# Tuning a minibinder against ribosomal protein bL25

A histidine stands on one of the strands of bL25, a protein of the large subunit of the bacterial ribosome, with both valines and acidic residues nearby. We follow a helical, 64-residue minibinder modelled against this surface. All structures and binding effects described here are computed predictions, not measurements.

Target sequence: MSNFSLPAETRAKTGKGASRALRREGRVPVVVYGGNAEPVAAHVEEKELVRLLNTGNFFDGEVEIVVDGAAVKTVAKDVAVHPVTDRPEHVDFLRV

Starting binder: SFARRWLRLMERYDRVRTRRAAERLLVEVDRSIAEIEASPEDLAQELGLMEFLQDKTERAVANN

Modelled complex:
């Protein structure tokens, strides 16, 4: 049973400082890796991520990452938050 | 490939316990970014992977 679903989009064209620009636009950079497949750099909507974090169960179950419409089963491995604002700054997900 | 390098650097990141180790890792991550940016190929995914690791590693430097 999937506990959470989180839409993601693969990173578009390269840009220096892109992670900071994404965060200004309300997107949080993420990476999906493991499972003997190549790692994927993507981004998710901050509001959706925060909603899931606030459940208190985000790390307890599986997260279905939907990357450009394709679902990948993962577990959240680590979330980095800003030390002052507590806003999420990046998340890594491990494929299961 | 840069994806394989990223995986090795990420494994190393998981074992970092000191500021010096984090600083040394950050040098390698920064070098990889420079290599990617200098490449004529479209390496958007690889850049995203390394920038992600750069952010994690910079935090490790600050927190140790």
């Amino acid at each position: 049973m999937s506990n959470f679903s989180l839409p993601a989009e693969t990173r578009a064209k390269t840009g220096k400082g892109a992670s900071r620009a994404l965060r200004r636009e309300g997107r949080v950079p993420v990476v999906v890796y493991g499972g003997n497949a190549e790692p994927v750099a993507a981004h998710v909507e901050e509001k959706e991520l925060v909603r899931l974090l606030n459940t208190g169960n985000f790390f307890d179950g599986e997260v279905e990452i939907v990357v450009d419409g394709a679902a990948v089963k993962t577990v959240a491995k680590d979330v980095a938050v800003h030390p002052v604002t507590d806003r999420p700054e990046h998340v890594d997900f491990l494929r299961v | 490939s840069f994806a394989r390098r990223w995986l090795r650097l990420m494994e190393r990141y998981d074992r970092v316990r000191t500021r010096r180790a984090a600083e040394r890792l950050l040098v390698e991550v920064d070098r990889s970014i420079a290599e990617i940016e200098a490449s004529p190929e479209d390496l958007a995914q690889e850049l995203g992977l390394m920038e992600f690791l750069q952010d994690k590693t910079e935090r490790a430097v600050a927190n140790n």

The histidine is the target's His90. The binder's third helix lies across it, while the first helix meets the target around Tyr33 and Pro39. Substitutions are always in the binder, and each variant is built on and compared with the working design, the best one so far.

## The Pro39 edge and the central strands

The first variant is A3E/L49A. Binder Ala3 rests on the target's Pro39, and binder Leu49 covers its Val31, Pro39 and Ala41. The pair is predicted to be binding-neutral and is not kept. The pose shifts, with Ala49 retaining only Pro39 and Glu3 spreading over target Ala37, Glu38 and Pro39, so gains and losses may cancel.

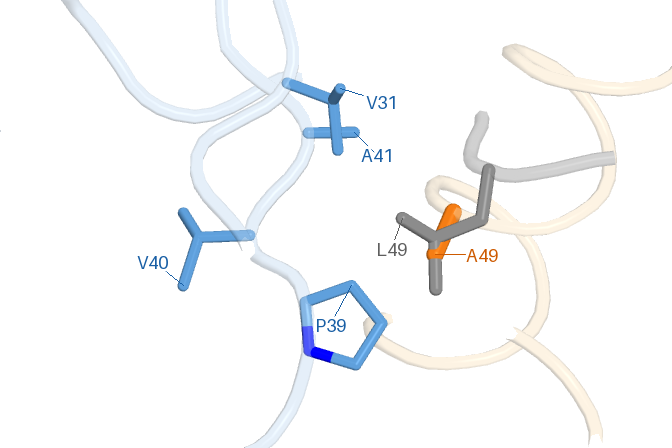
L49A beside target Val31, Pro39, Val40 and Ala41, with the old side chain gray, the new one orange and target residues blue. Throughout, dashed lines are the polar contacts of just the one model drawn; some don't hold up in repeat predictions, and the text doesn't count them.

G48E/F52R changes Gly48, which grazes target Arg11 and Ala41, and Phe52, which nestles against the target's Pro29 to Val31 and His90 to Asp92. This variant is predicted to bind far more weakly than the working design. No reliable pose emerges. Burying a charge among valines is a plausible cause, though the glutamate could also be crowded.

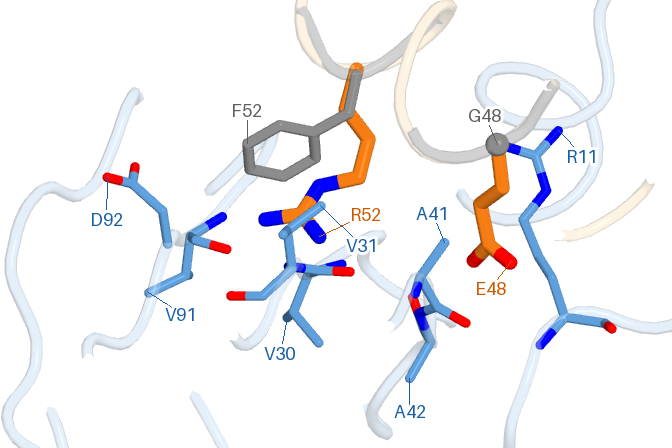
G48E/F52R overlaid on the earlier pose, near target Arg11, Val30, Val31, Ala41 and Asp92.

A3G removes the methyl group that meets target Pro39. I'd call it neutral for predicted binding, and the starting design stays. Gly3 only brushes target Glu38 and Pro39, and binder Asp55 loses its salt bridge to target Arg23, suggesting that neither the methyl nor that bridge contributes much.

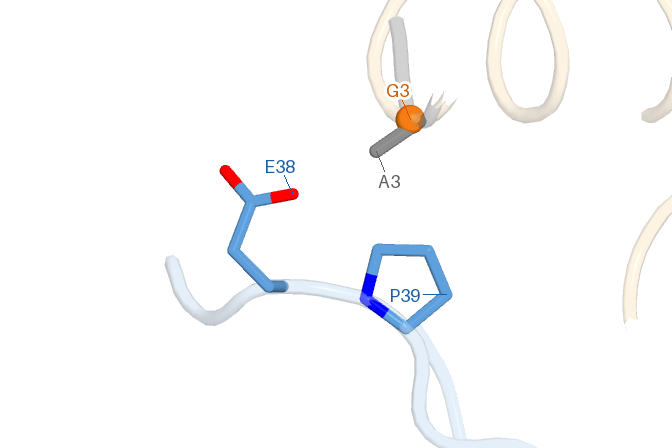
A3G beside target Glu38 and Pro39.

K56N replaces a lysine that lies against target His90 and forms salt bridges with Asp78 and Asp92. Carrying it, the binder is expected to attach far less firmly, and it cannot be placed with confidence. A short, neutral asparagine probably lacks both the reach and the charge to satisfy those aspartates.

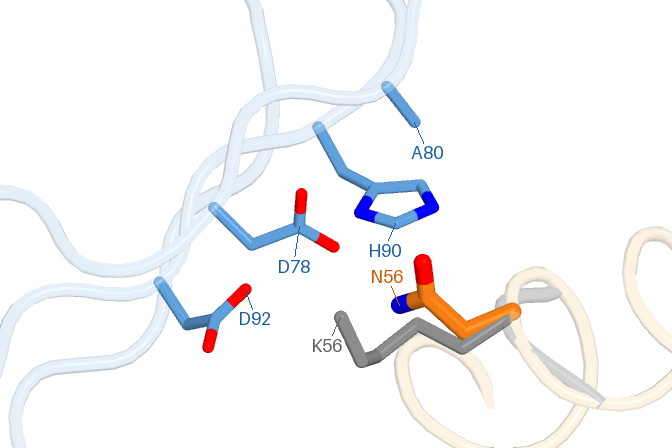
K56N overlaid on the earlier pose, near target Asp78, Ala80, His90 and Asp92.

F52N/R59Y alters the central phenylalanine along with Arg59, which touches target Ala80, hydrogen-bonds to the Val81 backbone and pairs with Glu89. The combination is a large predicted loss for binding, with no dependable pose. Lost nonpolar packing, lost charge pairing or both could be responsible.

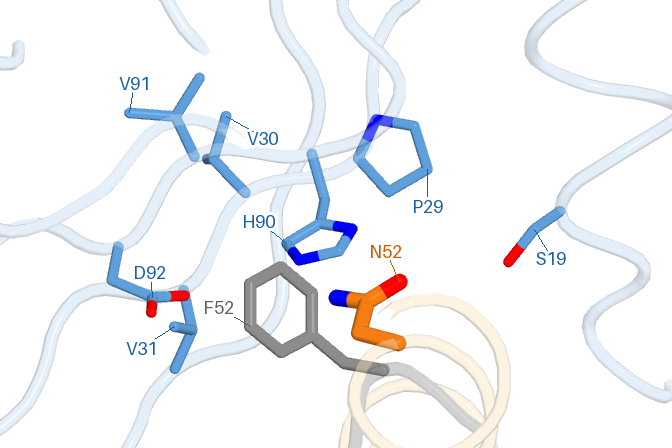
F52N among target Pro29, Val30, Val31, His90 and Asp92.

L7H exchanges a first-helix leucine that leans on target Pro39. The variant is expected to bind on par with the working design, so Leu7 stays. Histidine meets the same proline, and this edge seems to tolerate a more polar side chain.

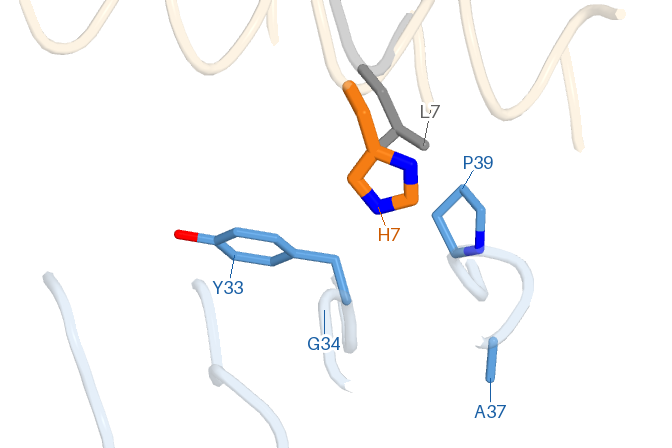
L7H near target Tyr33, Gly34, Ala37 and Pro39.

V16A/A44G trims Val16, a loop residue without lasting target contact, and Ala44, which sits against target Lys13. I'd call the pair neutral for modelled binding, and it is set aside. Gly44 hardly reaches Lys13, so that small contact appears dispensable.

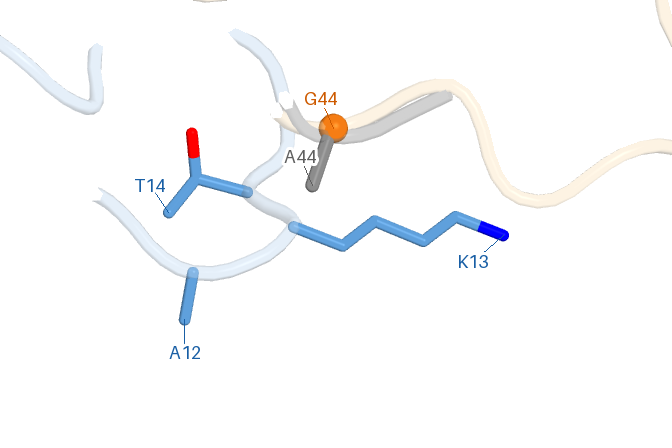
A44G beside target Ala12, Lys13 and Thr14.

L7M revisits the leucine on target Pro39. With it, the binder is predicted to attach about as firmly, and Leu7 again remains. Methionine settles on target Tyr33 instead, while salt bridges to target Lys77 and Arg23 drop away elsewhere. Position 7 apparently accepts several arrangements.

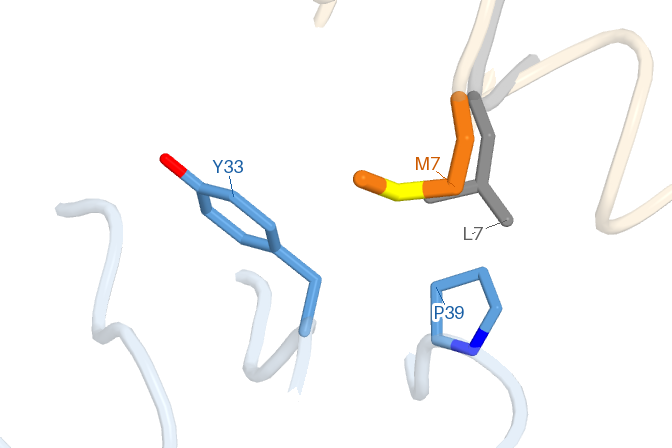
L7M with target Tyr33 and Pro39.

## The basic loop and the neighboring strands

E51Q/F52W changes Glu51, the salt-bridge partner of target Arg11, and the phenylalanine lying against target Val31 and His90. Together they are a large computed loss for binding. Gln51 gives up the bridge and merely skims target Gly15 and Ala18. Trp52 keeps target Val30, Val31, His90 and Asp92 but loses Pro29 and Val91. The missing charge or an oversized ring could each explain the result.

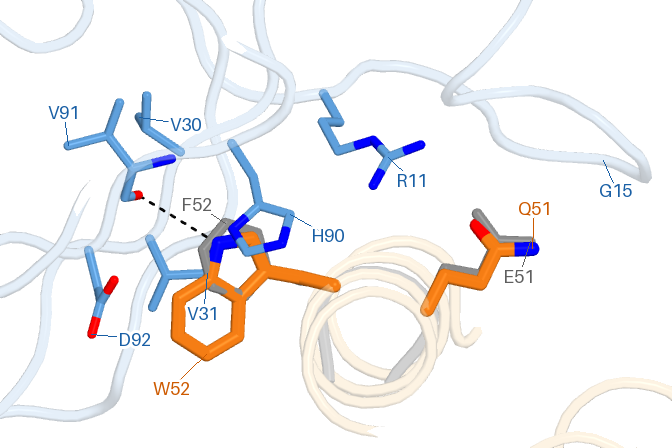
E51Q/F52W near target Arg11, Gly15, Val31, His90 and Asp92.

A3G/E37D shortens both the alanine on target Pro39 and Glu37, a second-helix residue that lies against target Lys16 and pairs with its charge. The variant is predicted to bind more strongly, and it becomes the working design. Both new residues make only glancing contact. Elsewhere, binder Gln45 gains a hydrogen bond to the target's Arg11 backbone, Glu51 gains one to target Ser19, and Ala44 reaches target Ala12, although Phe52 loses target Pro29 and Val30. Since A3G alone is neutral, E37D or the combination may let the third helix settle better against this loop.

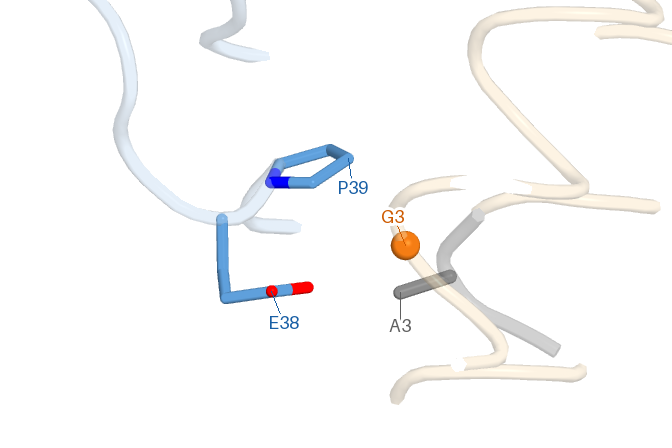
A3G next to target Glu38 and Pro39.

## The acidic residues and valines around His90

R59K swaps the arginine that engages target Ala80, Val81 and Glu89 for another positive residue. I'd call it a heavy loser for predicted binding, and no trustworthy pose results. Charge alone seems insufficient: arginine's broad guanidinium group can serve a backbone carbonyl and a carboxylate together, which lysine may be unable to do here.

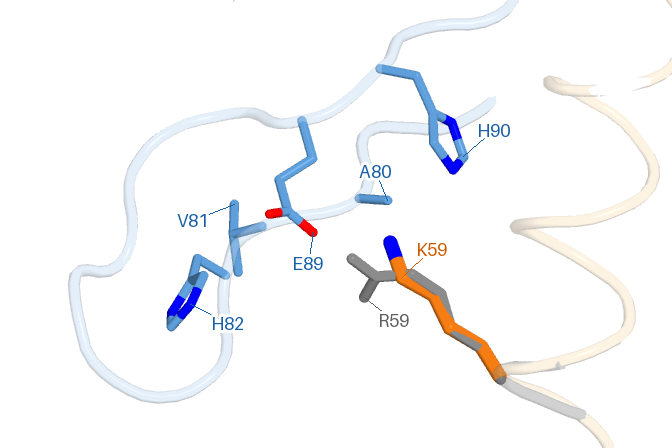
R59K overlaid on the earlier pose, near target Ala80, Val81, His82, Glu89 and His90.

G3N/R59L replaces the same arginine, plus the glycine that skirts target Glu38 and Pro39. Carrying both, the binder is expected to attach less firmly. Asn3 hydrogen-bonds to Glu38, but Leu59 scarcely reaches target Ala80 and has none of arginine's polar contacts, which probably explains the decline. Why the drop is smaller than with lysine is unclear, though Asn3 may compensate.

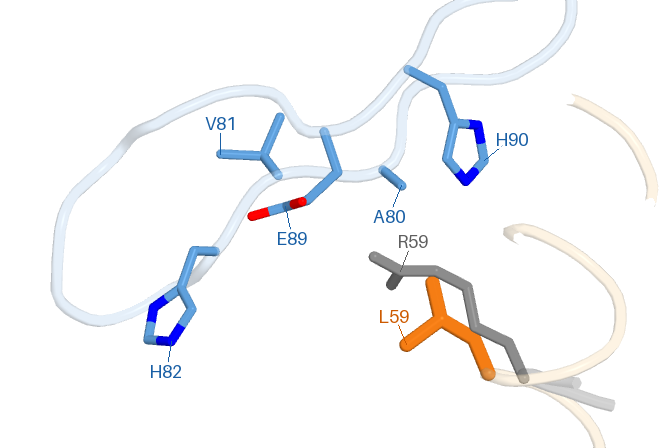
R59L near target Ala80, Val81, His82, Glu89 and His90.

F52T/K56D changes the phenylalanine on target Val31 and His90 and the lysine bridging target Asp78 and Asp92. This is a large predicted loss for binding, leaving no convincing pose. Asp56 would likely repel the aspartates, and threonine would cover less nonpolar surface, but the two effects cannot be separated.

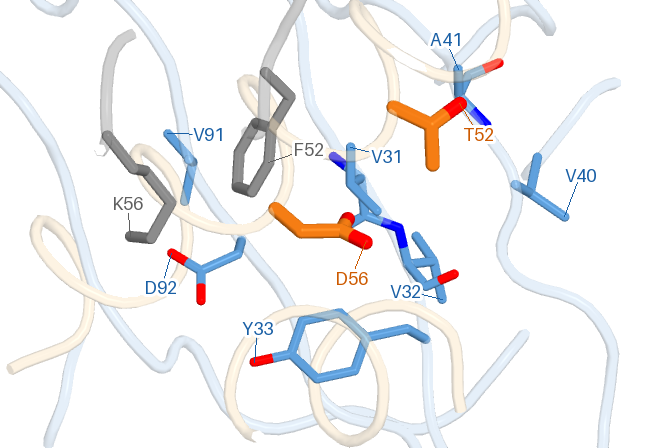
F52T/K56D overlaid on the earlier pose, near target Val31, Tyr33, Val91 and Asp92.

D14E/F52M lengthens binder Asp14, now only loosely touching target Lys77, and replaces the ring that meets target Val31 and His90 to Asp92. The variant is expected to show stronger binding, and both substitutions enter the working design. Glu14 just grazes target Tyr33, while Met52 fits against target Val30, Val31 and His90. A flexible nonpolar chain may follow this surface better than a flat ring, though neither substitution is tested alone.

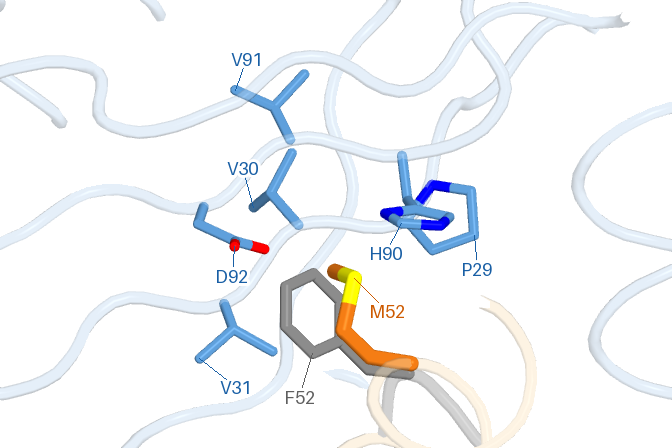
F52M among target Pro29, Val30, Val31, His90, Val91 and Asp92.

M52I puts a branched side chain in place of the methionine on target Val30, Val31 and His90. I'd call it a winner for predicted binding, and it is carried forward. Ile52 holds those contacts and adds target Pro29, while binder Leu7 regains target Pro39. Isoleucine probably fills the patch snugly and has less flexibility to lose on binding.

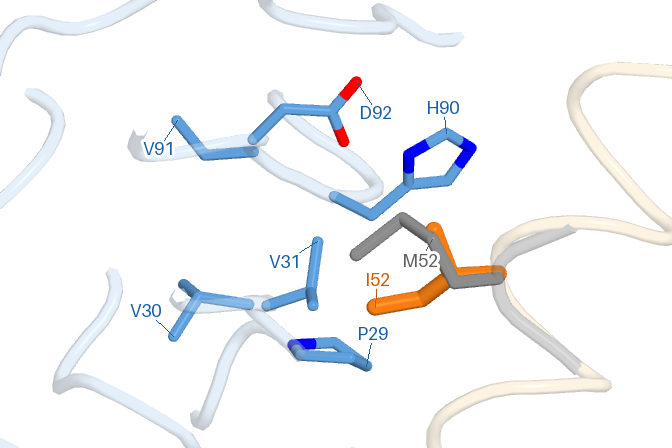
M52I among target Pro29, Val30, Val31, His90, Val91 and Asp92.

D42E/D55N alters Asp42, a loop residue lightly touching target Thr14, and Asp55, which rests on and hydrogen-bonds to target His90 close to the like-charged Glu89. With this pair, the binder is predicted to attach far less firmly, and its pose is uncertain. Removing a charge near Glu89 might seem helpful, but the histidine may prefer a carboxylate partner. The loop substitution could also be at fault.

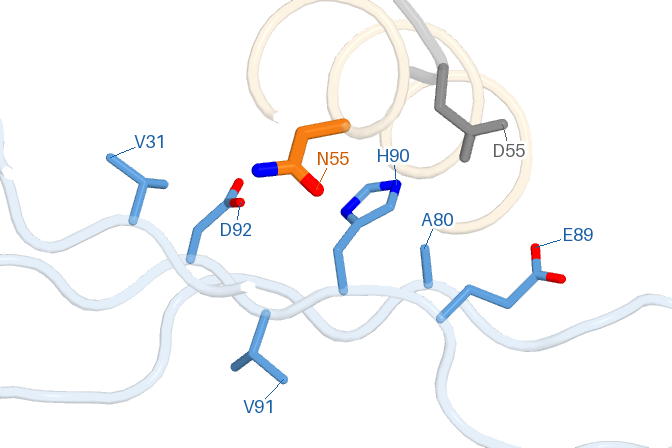
D55N overlaid on the earlier pose, near target Ala80, Glu89, His90 and Asp92.

## The whole interface

The best design carries A3G/D14E/E37D/F52I. It has a confidently modelled interface and is predicted to bind far better than the starting binder.

Final binder: SFGRRWLRLMERYERVRTRRAAERLLVEVDRSIAEIDASPEDLAQELGLMEILQDKTERAVANN

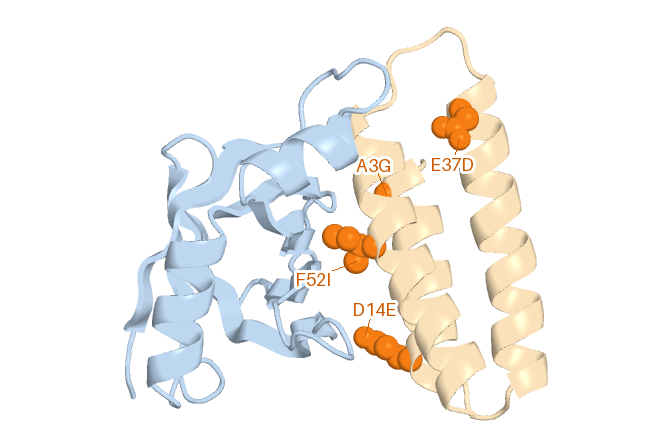
The final complex, with the target pale blue, the binder pale orange and side chains that differ from the start as orange spheres.

The predictions favor an interface carried by the binder's third helix. At position 52 they prefer a medium-sized aliphatic side chain, with isoleucine the best tried, against target Pro29, Val30, Val31 and His90. Beside it they favor Lys56 for target Asp78 and Asp92, and Arg59 for target Glu89 and the Val81 backbone. Glu51, facing target Arg11 and Ser19, and Asp55, on target His90, also look worth keeping, though that evidence comes from paired substitutions.

At the Pro39 edge, binder Trp6 and Leu49 supply nonpolar cover, while positions 3 and 7 tolerate variety. The changes to avoid are removing or reversing the charge at 56, replacing Arg59 even with lysine and, judging from paired substitutions, putting a polar, charged or very bulky residue at 52.